Designing a minibinder for a MarR family regulator

A leucine sits out on a loop of our target, a bacterial MarR family transcriptional regulator. The helices around it offer a stretch rich in arginine and lysine and a broad hydrophobic patch. An 85-residue minibinder is modelled across all three features. Nothing here has been made or tested at the bench, so every structure and every effect on binding is a prediction.

Target sequence: MKANLDHDTLAADLALAVGTLIRRMRSAASTDTADLSLTQRSVLTRLEKEGPATAAELARAEGVKPQSMGTIVATLEQMGMIERKAHPSDGRQVVIQLTADGLVRRREAKDAKMSWLSAAMARLPLEEQKTLLAASDIIKRLAEQS

Starting binder: SNDLYDLFKQIMSVELREFLKQLGFSDEEIDKIIEVALKNDDFFDFLLEAMDEFLSSSNSDSSSDKKPKIAKAIENQVKFFAKDQ

Here is the predicted structure of the unmutated complex.
């Protein structure tokens, strides 16, 4: 059966479908850390990208009170994601950093998203896989329009 | 690029723009936030988590109390990613 295409409906349907897919990919990636707050996630990302920091530095960067950051750090430490270490140039200060296990778990979570997607696509009939490849090319062209 | 996730981010940016409007960001702020998110998967994922948190609480009177907290979190994160990206 053939239907007329409404461009607004097509755009909305595509956005909904992709959003559903992305949320499923994220679910595959975060089974052990699903309940982290936005601030807890932000702290982990900051430590991963900029390296060790004091609790005071993290509190300022995240816009929270030092006491609140202390609680956040304690929770992440209990989970094994971060550890405390003596400051390299001032042994009286303590810095917070990702543990080796914490870094591995974050990398595995990122890899799990793409692994889930690849496996899901591999289960599709070949014709549908080809359709997705063609659609991705079309989307790239749309994105390049000025 | 061979990164299909980048294409998904482009498609999702439409829904993210509407979310950011509901939080009270200006069009100029939204353009900057989306630009940074398209270049940074970690920030894009953060925005999706923020949107999901906002939507999960939107049916209660307490949802208006979450807008300022979520918006502040986004402001802090965009400054972080924009500074060194």
């Amino acid at each position: 059966m053939k239907a007329n295409l409404d461009h607004d409906t097509l755009a909305a349907d595509l956005a909904l479908a992709v959003g559903t897919l992305i949320r499923r990919m994220r679910s595959a990636a975060s089974t052990d850390t699903a309940d982290l707050s936005l601030t807890q996630r932000s702290v982990l990302t900051r430590l991963e990208k900029e390296g060790p920091a004091t609790a005071a530095e993290l509190a300022r960067a995240e816009g929270v009170k030092p006491q609140s950051m202390g609680t956040i750090v304690a929770t992440l430490e209990q989970m094994g994601m971060i550890e405390r270490k003596a400051h390299p140039s001032d042994g009286r200060q303590v810095v917070i950093q990702l543990t080796a296990d914490g870094l591995v778990r974050r990398r595995e979570a990122k890899d799990a998203k793409m692994s889930w997607l690849s496996a899901a696509m591999a289960r599709l009939p070949l014709e549908e896989q080809k359709t997705l490849l063609a659609a991705s090319d079309i989307i790239k062209r749309l994105a390049e329009q000025s | 690029s061979n990164d299909l996730y980048d294409l998904f981010k482009q498609i999702m940016s439409v829904e993210l723009r509407e979310f950011l409007k509901q939080l009270g960001f200006s069009d100029e702020e939204i353009d900057k936030i989306i630009e940074v998110a398209l270049k940074n998967d970690d920030f894009f994922d953060f925005l999706l988590e923020a949107m999901d948190e906002f939507l999960s609480s939107s049916n209660s009177d307490s949802s208006s109390d979450k807008k300022p907290k979520i918006a502040k979190a986004i402001e802090n994160q965009v400054k972080f990613f924009a500074k060194d990206q």

In the starting model, the binder's helix 1 lies on the hydrophobic patch, helix 3 runs past the loop and the basic residues, and helix 4 covers the neighboring surface. Each round makes one or more swaps in the parent sequence, meaning the best binder so far, and is judged against it.

Round 1. The first swap is F to Y at position 8, where the helix 1 phenylalanine nestles among the target's V18, L21, I22, M25 and L117. The result is a predicted loss. The tyrosine keeps only I22 and M25, and neighboring binder residues shed contacts too. A hydroxyl is probably hard to accommodate in such an oily pocket.

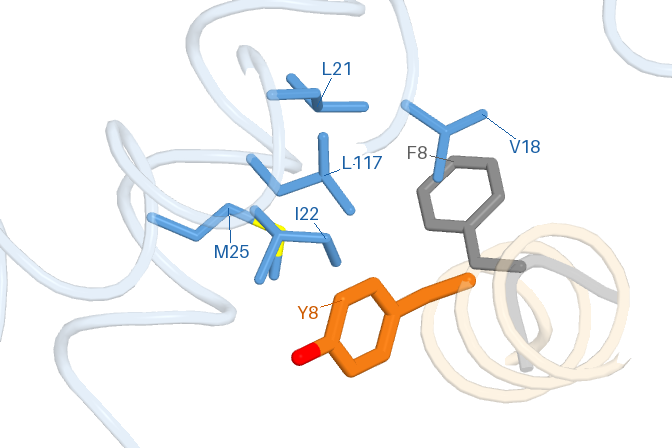
F to Y at position 8 among the target's V18, L21, I22, M25 and L117, with the old side chain in gray, the new one in orange and target residues in blue. Here and below, any dashes link polar atoms that lie close in one sampled model; the discussion ignores those that don't recur across predictions.

Round 2. Three swaps come together: L to E at position 7, F to V at position 46 and F to Y at position 80. L7 rests on the target's S136, I139 and K140, F46 on the loop leucine L38, and F80 on R46, K49 and E50. The combination is predicted to be severely damaging. No reliable bound arrangement emerges, so there are no new contacts to read. A charge beside I139 or a smaller cover for L38 could be costly, but the swaps cannot be separated.

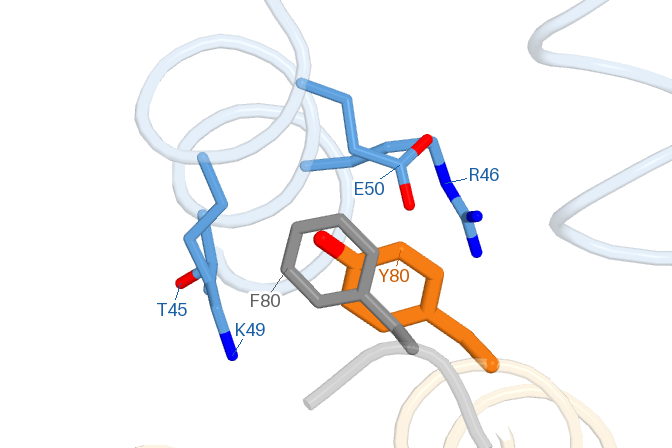
F to Y at position 80, with the target's T45, R46, K49 and E50.

Round 3. I to V at position 11 trims a helix 1 side chain that touches the target's L14, A15, V18 and I139. This is predicted to be harmless. Valine gives up A15 but reaches the rest, and is apparently hydrophobic enough for the spot. Without a gain, the parent sequence keeps its isoleucine.

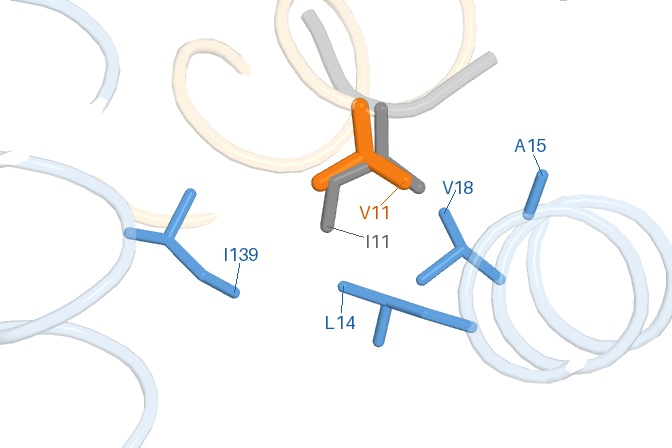
I to V at position 11, with the target's L14, A15, V18 and I139.

Round 4. This round combines F to Y at position 44, F to Y at position 46 and Q to T at position 77. F44 only grazes the target's I22, F46 lies against L38, and Q77 packs and hydrogen bonds with S42. The variant comes out behind in the prediction. Y44 has no stable partner, Y46 still meets L38, and T77 merely brushes S42. Threonine may be too short for the hydrogen bond, though either tyrosine could share the blame.

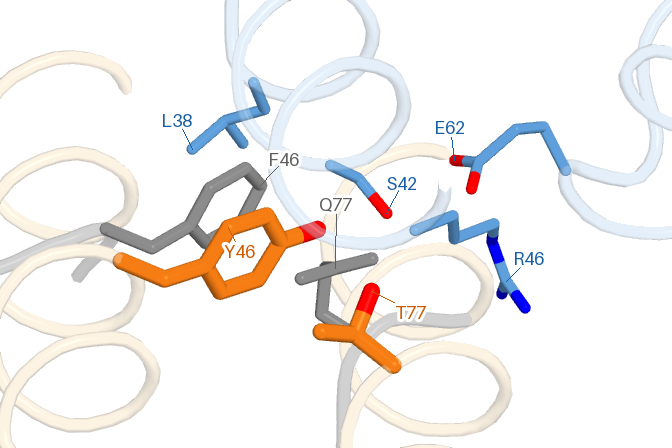
Q to T at position 77 and F to Y at position 46, with the target's L38, S42, R46 and E62.

Round 5. The aspartate replaced in D to F at position 52 sits on helix 3 and forms salt bridges with the target's R23 and R26. The swap is expected to reduce affinity sharply. The ring lies against both arginines but cannot balance their charge, which suggests that ion pairing is what counts here.

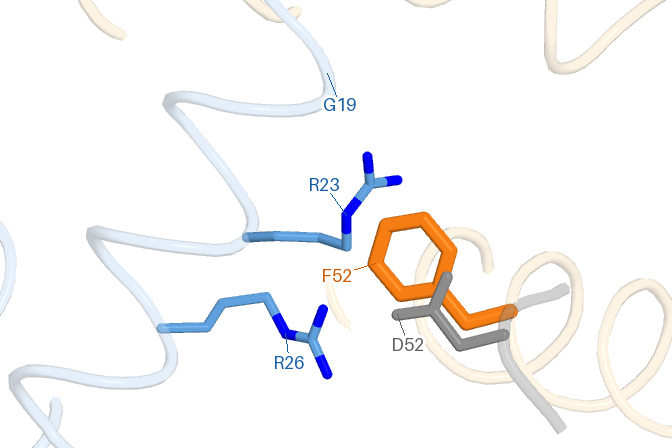
D to F at position 52, with the target's G19, R23 and R26.

Round 6. Next is I to S at position 11, the isoleucine set among the target's L14, A15, V18 and I139. A large predicted loss follows, and the model no longer places the binder with any confidence. Unlike valine, serine is polar and very small, so it likely leaves this greasy surface poorly covered.

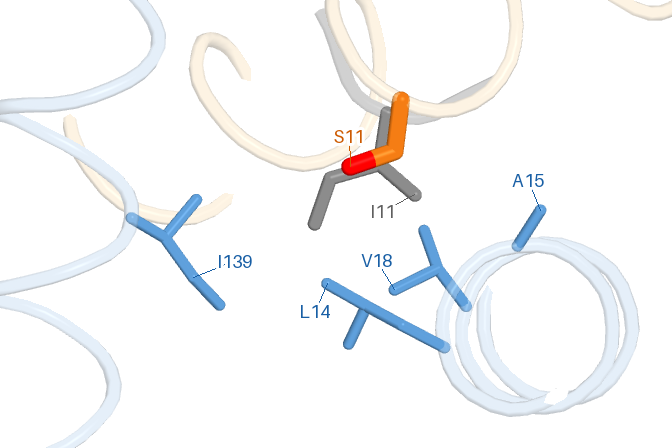
I to S at position 11, with the target's L14, A15, V18 and I139.

Round 7. E to P at position 53 changes a helix 3 glutamate that leans on the target's L38. It is predicted to be harmful. The proline makes no lasting target contact, and the binder's Q77 stops packing against S42. Proline lacks the backbone NH that helical hydrogen bonding needs, so a distorted helix is a plausible cause.

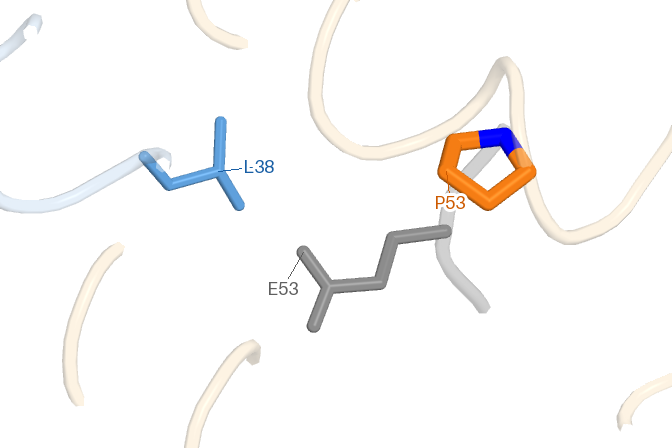
E to P at position 53, beside the target's L38.

Round 8. With E to Q at position 49, a helix 3 residue that forms a salt bridge with the target's R41 becomes neutral. The swap is expected to enhance affinity, and Q49 enters the parent sequence. Glutamine hydrogen bonds to R41 and to the backbone of L36, and also packs against L38. An amide can donate as well as accept hydrogen bonds, which may suit the exposed loop better than a carboxylate does.

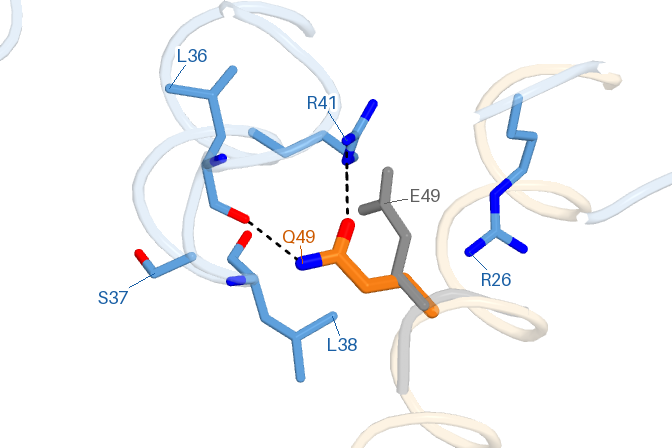
E to Q at position 49, with the target's R26, L36, S37, L38 and R41.

Round 9. A similar swap, D to N at position 45, alters the helix 3 aspartate paired with the target's K113. The prediction shows essentially no change, and D45 stays. Asparagine only skims R26 and K113, but the binder's D41 takes up a salt bridge to K113, perhaps making up the difference.

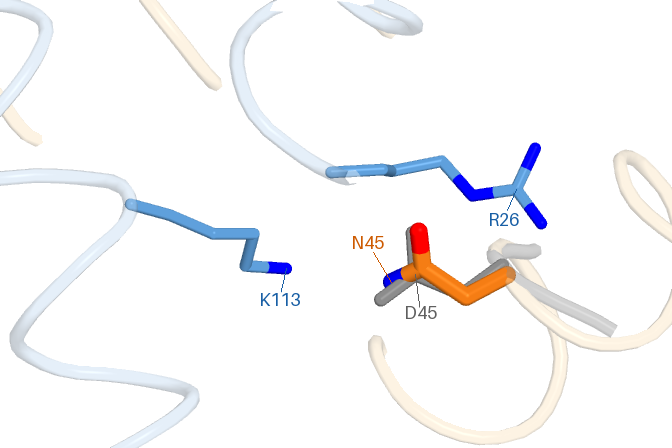
D to N at position 45, with the target's R26 and K113.

Round 10. Here the swaps are D to P at position 3, I to V at position 11 and D to E at position 42. D3 has no steady target contact, I11 touches the target's L14, V18 and I139, and D42 forms salt bridges with K49 and K110. Together they give a predicted gain, and all three are carried forward. P3 stays clear of the target, V11 adds A15, and E42 hydrogen bonds to T45 and pairs with R106, despite lying near the like-charged E48. Glutamate's longer reach may help, and the valine was neutral by itself earlier, but no single swap can take the credit.

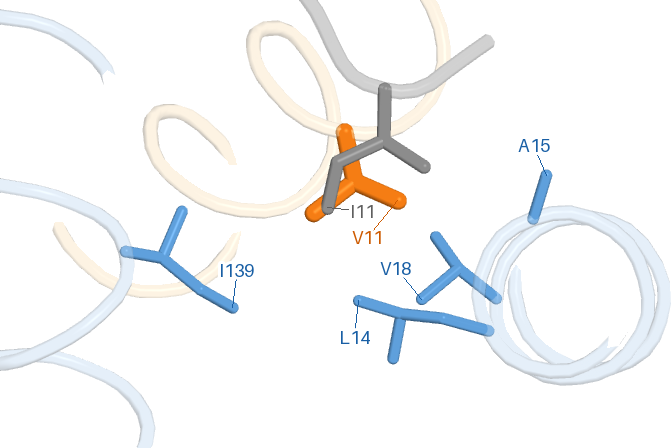
I to V at position 11, with the target's L14, A15, V18 and I139.

Round 11. V to W at position 11 puts the largest side chain where valine meets the target's L14, A15, V18 and I139. This variant comes out far behind in the prediction. Tryptophan touches the same residues, but the binder's M12 loses A15 and G19 and moves onto I22. The bulky ring probably shifts helix 1 out of its preferred seat.

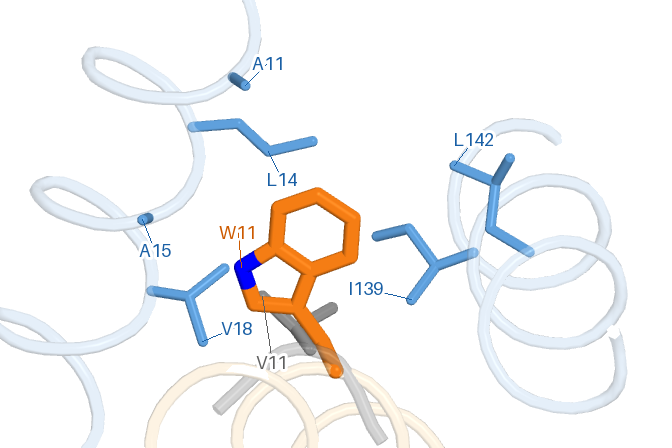
V to W at position 11, with the target's A11, L14, A15, V18, I139 and L142.

Round 12. One turn along the helix comes E to W at position 15, where the binder's glutamate now only grazes the target's A15. The swap is predicted to be damaging. The ring gains L14, A15 and V18, while the binder's Y5 leaves I22 and M25, and L7 leaves I139. The new packing seems to cost helix 1 a better fit elsewhere.

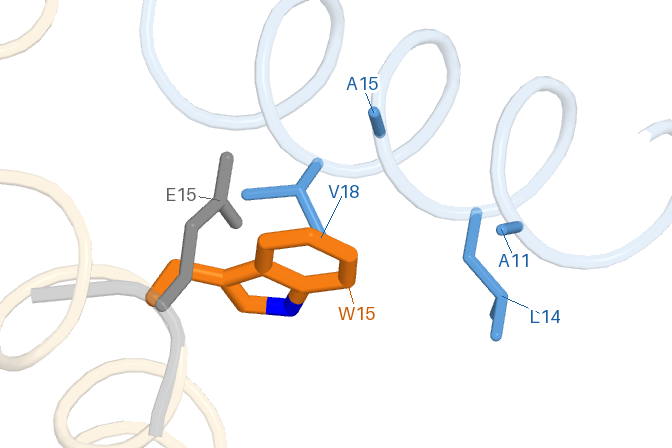
E to W at position 15, with the old binder laid onto the new pose and the target's A11, L14, A15 and V18 drawn.

Round 13. On helix 4, F to L at position 80 replaces a ring lying against the target's R46, K49 and E50. This is predicted to be advantageous, so L80 joins the parent sequence. Leucine trades K49 for T45, and the binder's N76 gains a hydrogen bond to the backbone of E62. The smaller side chain may let helix 4 settle more comfortably.

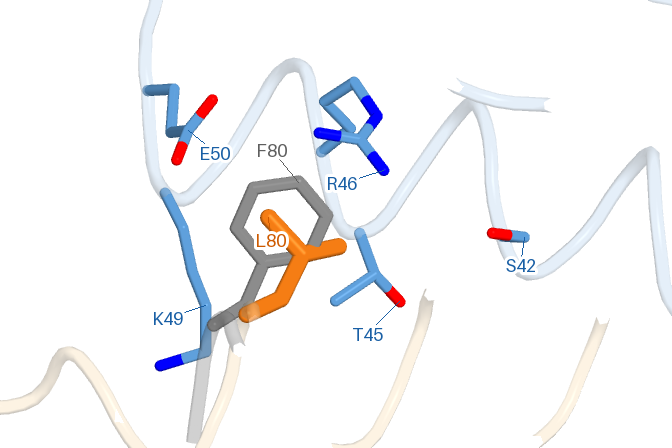
F to L at position 80, with the target's S42, T45, R46, K49 and E50.

Round 14. N to S at position 76 shortens the helix 4 residue that hydrogen bonds to the target backbone at A61 and E62. It is predicted to be tolerated but brings no benefit, and N76 remains. Serine bonds to R46 and E62 instead, apparently a fair exchange.

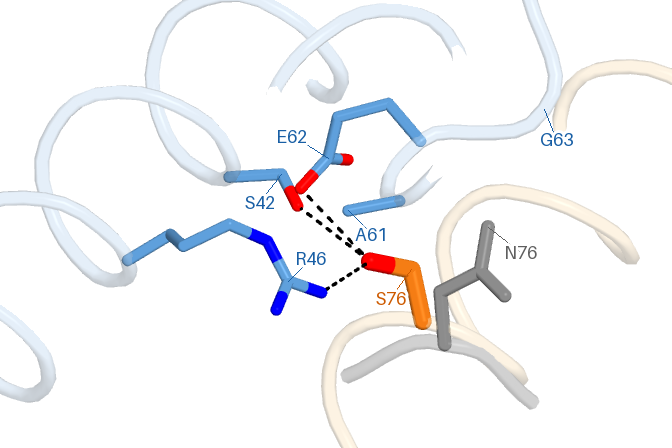
N to S at position 76, with the target's S42, R46, A61, E62 and G63.

Round 15. Y to R at position 5 changes a helix 1 ring that rests on the target's M25 and M114. The predicted loss is large. Arginine keeps only M114, the binder's F8 comes away from V18 and I22, and L4 comes off L117. A positive charge on this hydrophobic surface likely unsettles the surrounding packing.

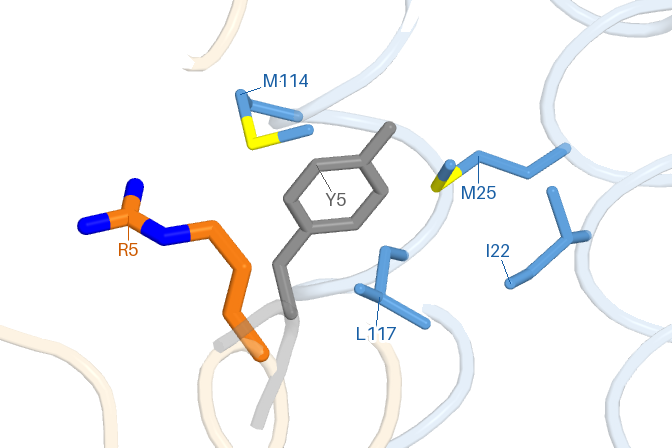
Y to R at position 5, with the target's I22, M25, M114 and L117.

Round 16. E to D at position 53 shortens the glutamate lying on the target's L38. Predicted binding is about the same, and E53 is kept. Aspartate hardly reaches L38, so that contact seems dispensable, which supports a backbone explanation for the proline result.

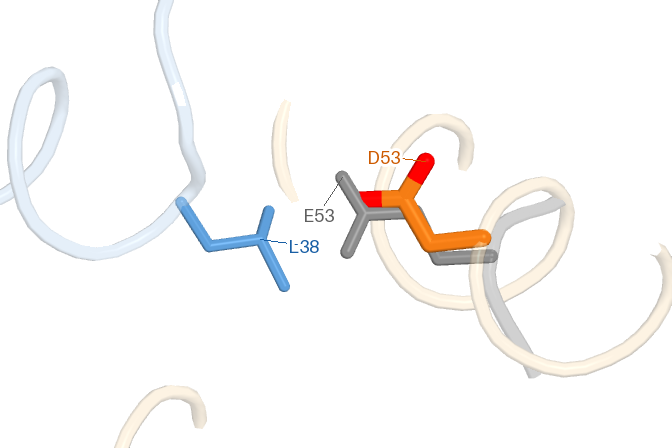
E to D at position 53, beside the target's L38.

The best design is the one from round 13, carrying P3, V11, E42, Q49 and L80. It comes out far ahead of the starting binder in the prediction, with a confidently modelled interface.

Final binder: SNPLYDLFKQVMSVELREFLKQLGFSDEEIDKIIEVALKNDEFFDFLLQAMDEFLSSSNSDSSSDKKPKIAKAIENQVKLFAKDQ

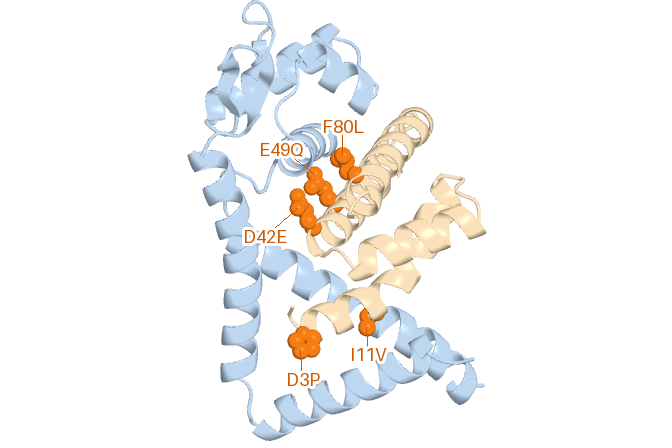
The final complex, with the target in pale blue, the binder in pale orange and the side chains that differ from the start as orange spheres.

So what does this target want? On its hydrophobic patch, the predictions favor a close fit from helix 1: tyrosine at binder position 5, phenylalanine at 8, and valine or isoleucine at 11, flanked by L4, L7 and M12. They disfavor arginine at 5, a hydroxyl on the ring at 8, serine at 11, and tryptophan at 11 or 15, even where it adds contacts.

Along helix 3, they favor an acid at position 52 for the target's R23 and R26, but neutral glutamine at 49 for R41 and the loop. The best design also covers L38 with F46 and reaches R106 and K110 with E42, though neither position was varied alone. Position 45 accepts aspartate or asparagine, and 53 accepts either acid but not proline. On helix 4, the predictions prefer leucine to phenylalanine at 80 and allow asparagine or serine at 76, with Q77 retained as the partner for the target's S42.